# Changes to a minibinder against phenylacetic acid degradation b

The target is the bacterial protein phenylacetic acid degradation b.

Target sequence: MAGGNAENKIYEVFARRKYEDSLTHIGNVTAPDDELAAVYARSIYDEWTWLEMVVVPRQSLIPVIEPA

Starting binder sequence: SLSEKERRERIERILEETLGSEEKFKKLLEALGIKDLDLPKDVSILEMIPSGEDSGEVRMTIKGKNYSLYWFAEEENNRVEIFFMLEEREPSN

Folding the sequences together gives this model.
């Protein structure tokens, strides 16, 4: 299995408990790839049975920062 | 660090300025992958839904298709930064 030497990336975790709920940002994980990010997210955020959980690399998101 | 009240006020301001400015909103949607926008005609904001302390969803149509703009906020160096993700929404049964 390849892994262990890839760059670690921040992945944002979104989840919902019910089909009718909005996906909610519940936290993040640091992982070297998408597959491990999903595993880590499921392990860390295991307080509830989530209907859906999605991990998204932070670099895929568009940030807007307030001016100083 | 910012107080909870101050953080929420700044989040609200960033969202209002970003979504309420035609220029900024167009740039955001273009960065998120939408091409050939003619604002304000091409977009209708339908609903803004808070989903967590520092997160939410903005439902909209873009060129007649349903989208969700998800956002969440983080504090960095006494500044608020909001991250956006756009996803096309499918009807559910």

All structures and binding outcomes here are computed predictions, not measurements.

## Round 1: tyrosine 70 to methionine

The starting design is the first baseline. Its Tyr70, in strand 3, rests against target Leu23. Methionine likely makes the binder looser. The variant cannot be placed reliably on the target, and a flexible chain may be a poor substitute for the broad ring. Tyr70 stays.

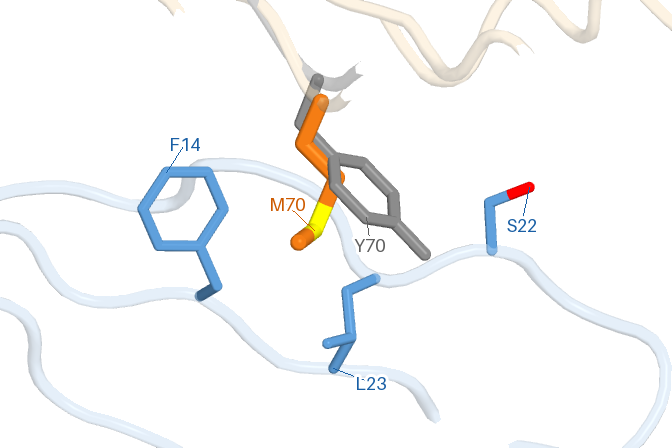
Tyrosine 70 to methionine near target Phe14, Ser22 and Leu23, with the old side chain gray, the new one orange and target residues blue. In every panel, a dashed line is a polar contact in that particular model; the text goes by what most predictions agree on, which may be fewer bonds.

## Round 2: alanine 31 to glycine

Binder Ala31, in helix 2, touches target Ile62. With glycine, the design is predicted to bind no differently. Gly31 only grazes Ile62, suggesting that the methyl group contributes little. The baseline stands.

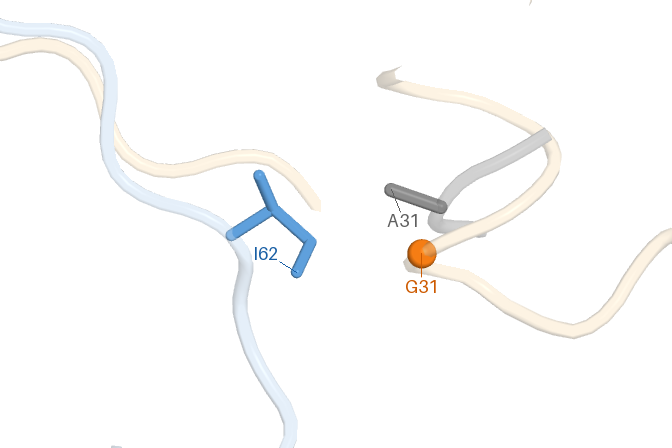
Alanine 31 to glycine near target Ile62.

## Round 3: arginine 13 to glutamate

Binder Arg13, in helix 1, brushes target Glu66. The glutamate variant's modelled interaction loses strength against the baseline. Its placement is uncertain, but repulsion from the acidic Glu66 is a plausible cause. Arg13 stays.

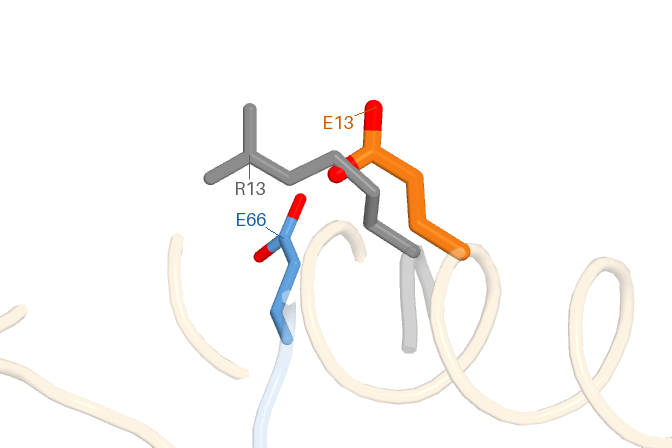
Arginine 13 to glutamate near target Glu66.

## Round 4: isoleucine 82 to valine

Binder Ile82, in strand 4, shares a backbone hydrogen bond with target Val64. Valine likely leaves the binder neither tighter nor looser. The bond persists, probably because it needs no particular side chain and both residues suit strands. Ile82 stays.

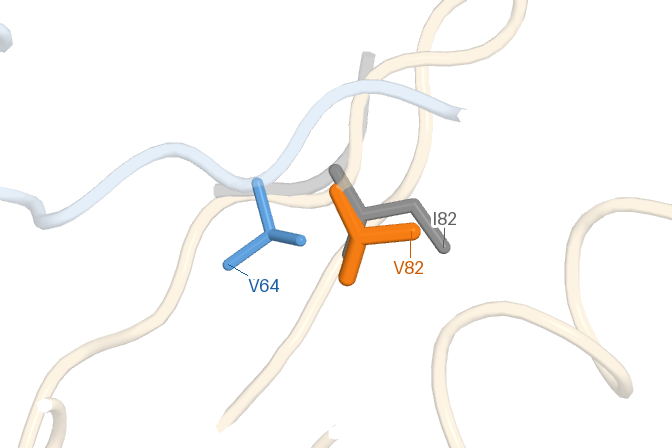
Isoleucine 82 to valine near target Val64.

## Round 5: serine 51 to threonine and serine 55 to threonine

Binder Ser51, in strand 1, lies against target Thr24 and hydrogen-bonds to it through the backbone. Binder Ser55, in strand 2, grazes target Thr24 and His25. The threonines are predicted to make the design bind better.

Thr51 keeps its contacts and adds a side-chain hydrogen bond to Thr24, while Thr55 still touches only lightly. The added bond and threonine's preference for strands may both help, although neither change is tested alone. Both enter the baseline.

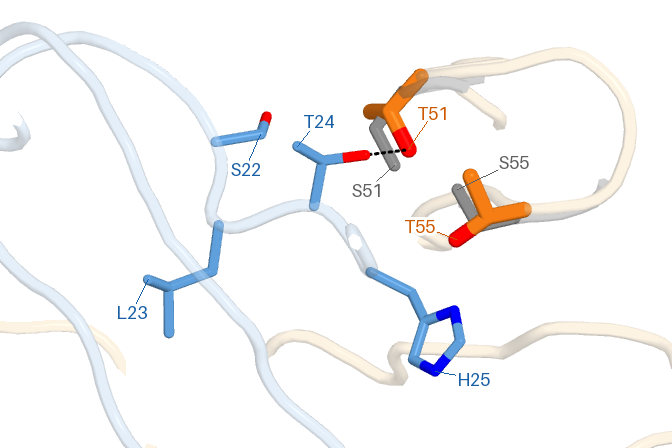
Serines 51 and 55 to threonine near target Ser22, Leu23, Thr24 and His25.

## Round 6: isoleucine 82 to valine

In the new baseline, binder Ile82 still pairs its backbone with target Val64. The valine variant's computed interaction keeps the baseline's strength. The pairing again survives, so isoleucine's extra carbon appears unimportant. The change is not adopted.

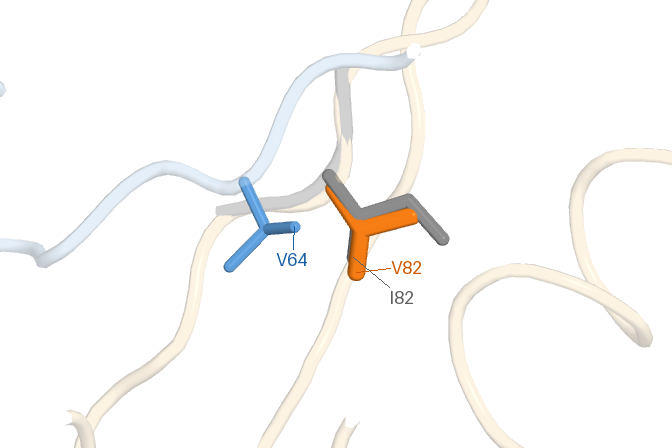
Isoleucine 82 to valine beside target Val64.

## Round 7: glutamate 87 to aspartate

Binder Glu87, in strand 4, sits near target Glu52, which is also negative. Aspartate likely makes the binder tighter. Asp87 has no lasting target contact, so the shorter chain may help by drawing its charge away from Glu52. It is carried forward.

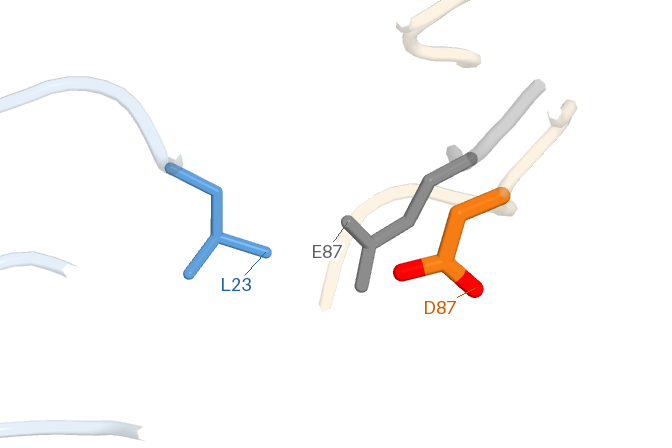
Glutamate 87 to aspartate near target Leu23.

## Round 8: valine 80 to arginine

Binder Val80, in strand 4, hydrogen-bonds through its backbone to target Glu66. Arginine is predicted to make binding far worse. No dependable binding arrangement emerges, despite arginine's charge complementing Glu66. The compact, branched valine may help hold the strand in shape, and it stays.

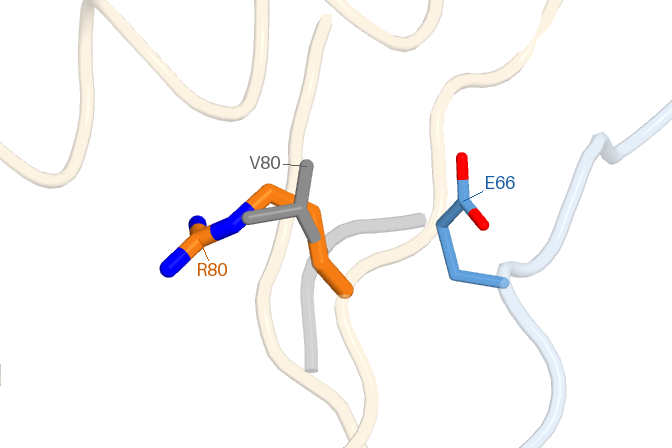
Valine 80 to arginine near target Glu66.

## Round 9: isoleucine 14 to tyrosine

Binder Ile14, in helix 1, nestles against target Val64 and Glu66. With tyrosine, the modelled interaction loses much of its strength. The complex is too uncertain to assign contacts, but the ring may be too bulky for this space. Ile14 stays.

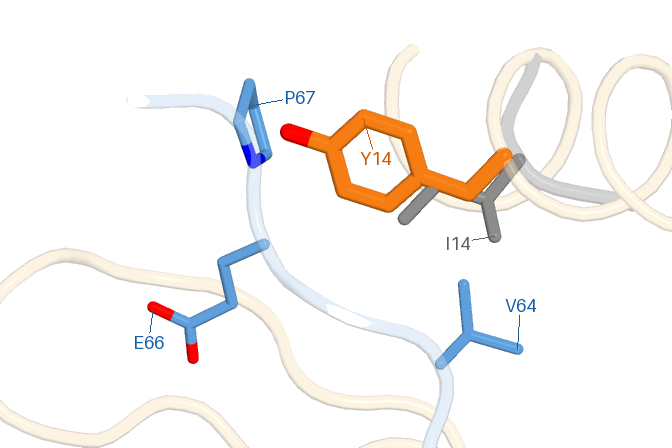
Isoleucine 14 to tyrosine near target Val64, Glu66 and Pro67.

## Round 10: arginine 10 to histidine

Binder Arg10, in helix 1, lies along target Glu66 and forms a salt bridge with it. Histidine likely makes the binder far looser.

His10 touches and hydrogen-bonds to Glu66, but the salt bridge is gone. Binder Val80 also loses a hydrogen bond to Glu66, and binder Tyr70 leaves target Phe14. The shorter, mostly neutral histidine probably cannot replace the charge pairing. Arg10 stays.

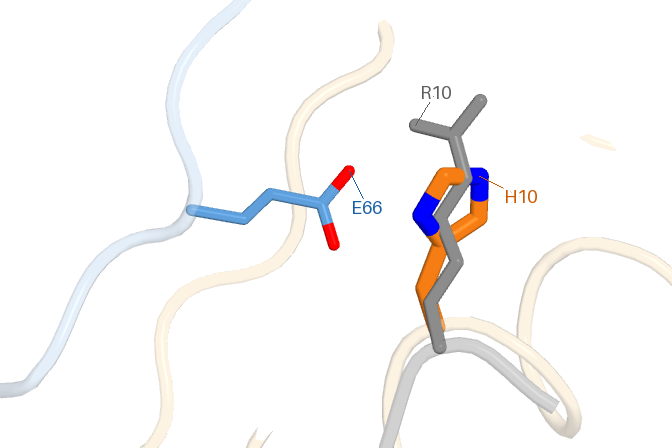
Arginine 10 to histidine near target Glu66.

## Round 11: phenylalanine 84 to methionine

Binder Phe84, in strand 4, pairs its backbone with target Ile62 and leans on target Val64. The methionine variant is predicted to bind far worse. It has no trustworthy position on the target, perhaps because the rigid ring is needed to support the paired strands. Phe84 stays.

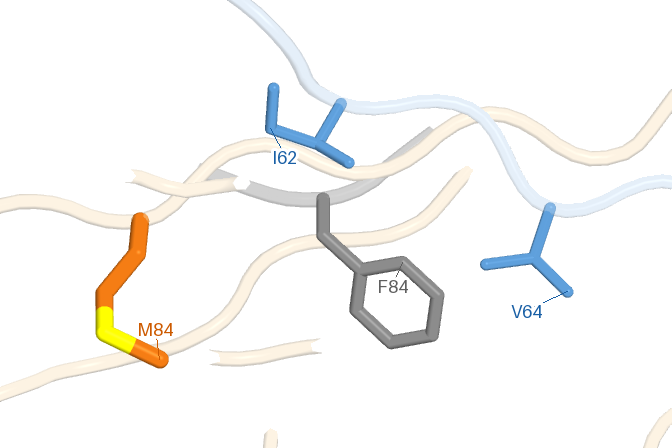
Phenylalanine 84 to methionine, overlaid on the earlier design's pose, near target Ile62 and Val64.

## Round 12: aspartate 87 to methionine

Binder Asp87 makes no persistent contact with the target. The methionine variant's computed interaction gains strength over the baseline. Met87 lightly touches target Leu23. Removing the negative charge while offering a nonpolar surface is a plausible explanation, consistent with round 7. Met87 joins the baseline.

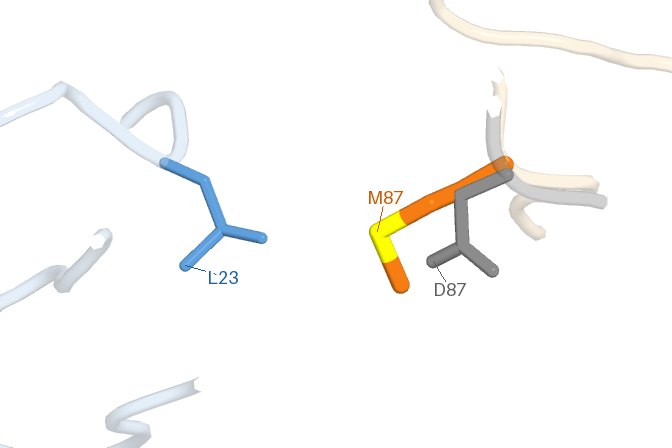
Aspartate 87 to methionine near target Leu23.

## Round 13: phenylalanine 72 to tyrosine

Binder Phe72, in strand 3, sits among target Glu12, Phe14, His25 and Leu61. Tyrosine likely makes the binder looser.

Tyr72 keeps these neighbours and hydrogen-bonds to Glu12. However, binder Thr51 and Thr55 lose hydrogen bonds to target Thr24 and His25, respectively, and binder Tyr70 parts from Phe14. Accommodating the hydroxyl may shift the sheet at a cost greater than the new bond repays. Phe72 stays.

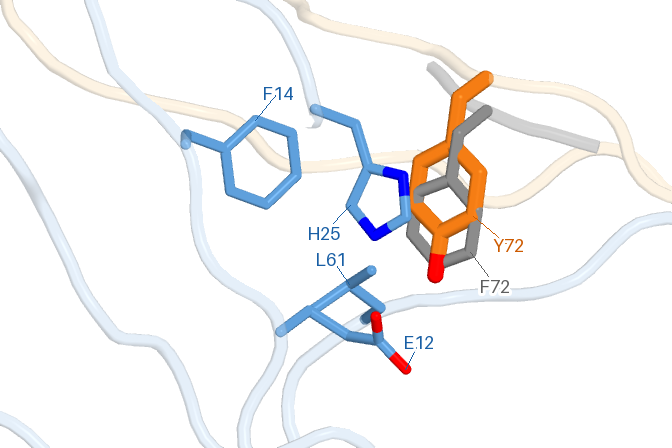
Phenylalanine 72 to tyrosine near target Glu12, Phe14, His25 and Leu61.

## Round 14: threonine 18 to leucine and valine 80 to arginine

Binder Thr18, in helix 1, grazes target Val64, while binder Val80 bonds through its backbone to target Glu66. Together, the changes are predicted to make binding far worse.

Leu18 still grazes Val64, and Arg80 keeps the backbone pairing but loses the other bond to Glu66. Binder Asn78 gains a backbone bond with target Ala68. Binder Arg10 and Ile14 lose packing against Glu66 and Val64, respectively, and binder Thr51 loses its side-chain bond to target Thr24. Round 8 suggests that arginine alone could account for the decline. Neither change is kept.

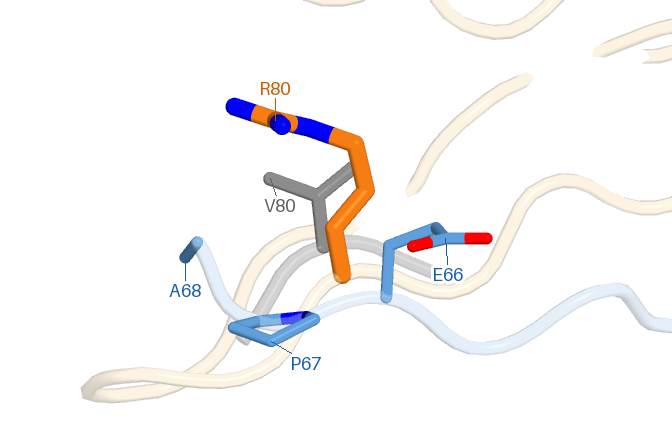
Valine 80 to arginine near target Glu66, Pro67 and Ala68.

## Round 15: proline 50 to phenylalanine

Binder Pro50, in strand 1, has no stable target contact. With phenylalanine, the modelled interaction gains strength. Phe50 has no stable contact either, but binder Thr55 now settles against target His25. Direct contacts at position 50 do not explain the gain, though removing proline may let the strand adopt a more regular shape. Phe50 is carried forward.

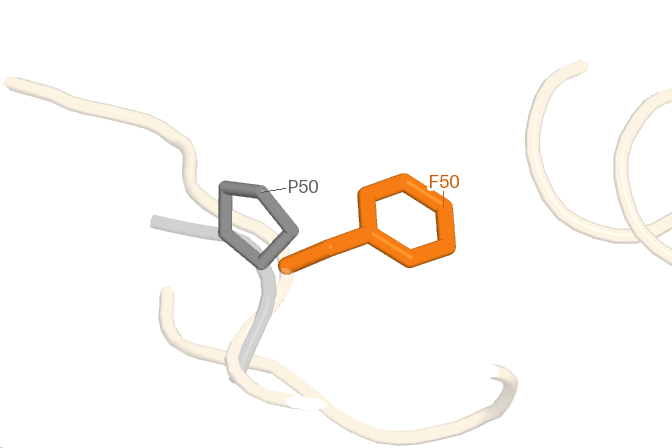
Proline 50 to phenylalanine, with no target residue close enough to draw.

## Round 16: valine 80 to lysine and phenylalanine 83 to glutamine

In binder strand 4, Val80 bonds to target Glu66, and Phe83 covers target Arg58, Leu61 and Pro63. The pair of changes likely makes the binder looser.

Lys80 retains the backbone bonds and adds packing against Glu66, while Gln83 keeps the ring's neighbours. Binder Arg10 loses its packing against Glu66, and binder Glu74 is no longer near target Glu12. Lysine may crowd Arg10, or polar glutamine may suit the largely nonpolar patch poorly, but the effects cannot be separated. The baseline stands.

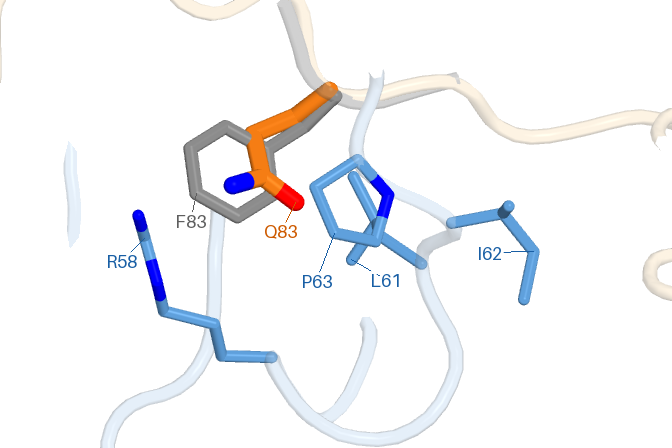
Phenylalanine 83 to glutamine near target Arg58, Leu61, Ile62 and Pro63.

## Round 17: serine 92 to asparagine

Binder Ser92, in the terminal loop, brushes target Tyr19 and Glu20. With asparagine, the design is expected to bind no differently. Asn92 rests against both and hydrogen-bonds to the backbone of target Glu20 and Asp21. The cost of ordering a flexible tail and displacing water may cancel these gains. Ser92 stays.

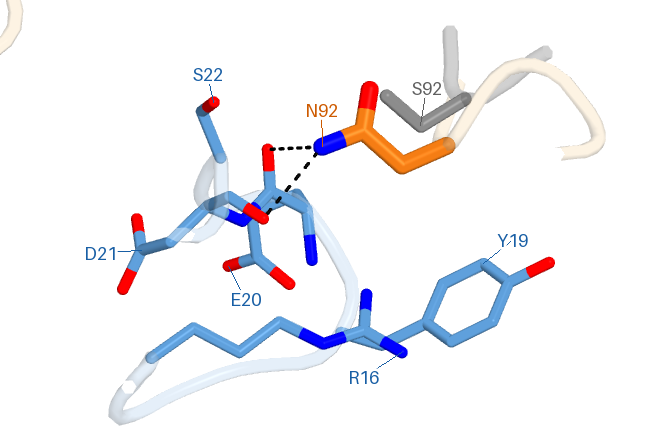
Serine 92 to asparagine near target Arg16, Tyr19, Glu20, Asp21 and Ser22.

## Round 18: leucine 28 to lysine and alanine 31 to glutamine

Binder Leu28 and Ala31, in helix 2, both contact target Ile62. The variant's computed interaction is far weaker than the baseline's. Its binding geometry is unresolved, and long polar chains probably make a poor cover for the nonpolar Ile62. Neither change can be singled out, and both are dropped.

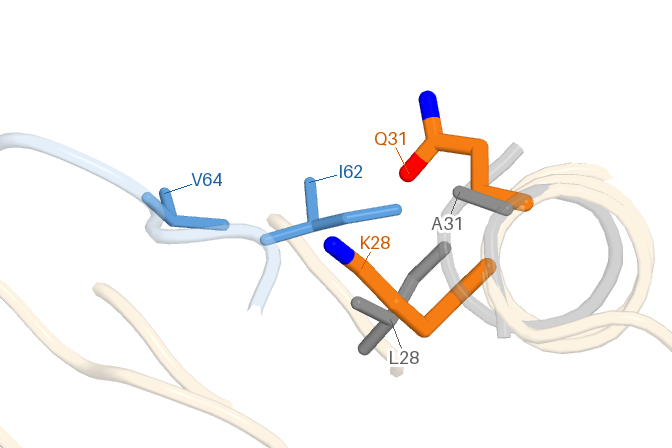
Leucine 28 to lysine and alanine 31 to glutamine near target Ile62 and Val64.

## Round 19: phenylalanine 83 to tryptophan and methionine 87 to isoleucine

Binder Phe83 lies over target Arg58, Leu61 and Pro63, and binder Met87 now rests on target Leu23. These changes likely make the binder far looser.

Trp83 keeps the same neighbours, but Ile87 has no lasting contact. Binder Phe72, Arg79 and Arg89 lose packing against target Phe14, Ile65 and Leu23, respectively. The larger ring may wedge the surfaces apart, isoleucine may lack the reach, or both. Neither is kept.

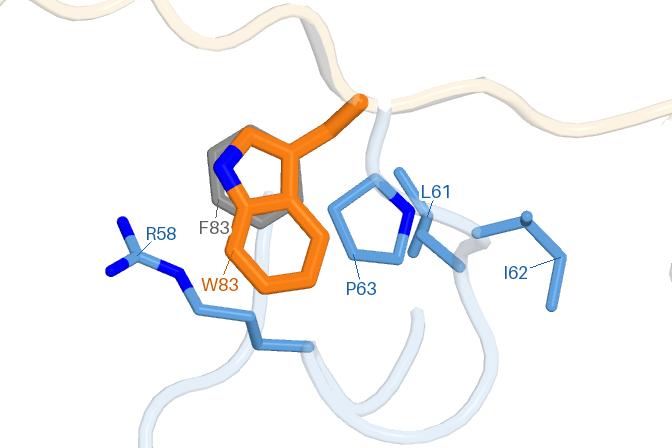
Phenylalanine 83 to tryptophan near target Arg58, Leu61, Ile62 and Pro63.

## The resulting design

The best design is the round 15 variant, which differs from the start by Phe50, Thr51, Thr55 and Met87. It is predicted to bind far better than the starting design, with a confidently modelled interface.

Its sequence: SLSEKERRERIERILEETLGSEEKFKKLLEALGIKDLDLPKDVSILEMIFTGEDTGEVRMTIKGKNYSLYWFAEEENNRVEIFFMLMEREPSN

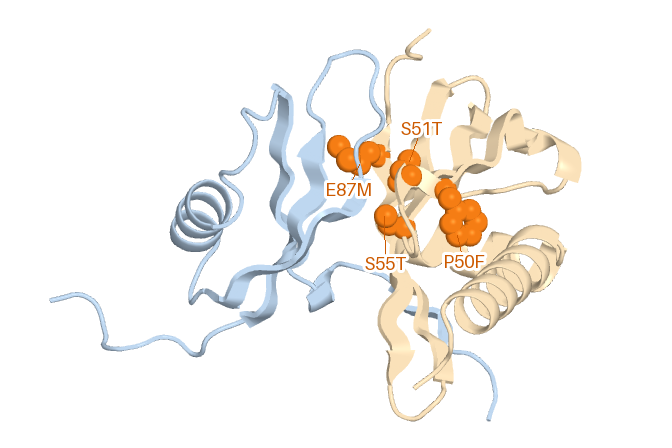
The whole final complex, with the target pale blue, the binder pale orange and side chains that differ from the start as orange spheres.

## What the predictions favor

The predictions favor a binder strand whose positions 80, 82 and 84 pair with the backbone of target Glu66, Val64 and Ile62. Valine suits 80, isoleucine or valine suits 82, and phenylalanine suits 84. On the binder's helices, Arg10 supplies a salt bridge to Glu66 with the aliphatic Ile14 alongside, and Leu28, a small residue at 31 and Leu32 cover Ile62.

Binder Tyr70, Phe72, Phe83 and the untested Met85 meet a nonpolar target surface that includes Phe14, Leu23 and Leu61. Around it, the favored binder has threonines at 51 and 55, phenylalanine rather than proline at 50, and methionine rather than an acid at 87.

The predictions argue against acidic side chains near target Glu52 or Glu66, arginine at binder position 80, histidine at 10, tyrosine at 14 or 72, methionine in place of the rings at 70 or 84, and long polar residues at 28 and 31 together. An added hydrogen bond brings no predicted benefit when it forms on the binder's tail or comes at the expense of existing contacts.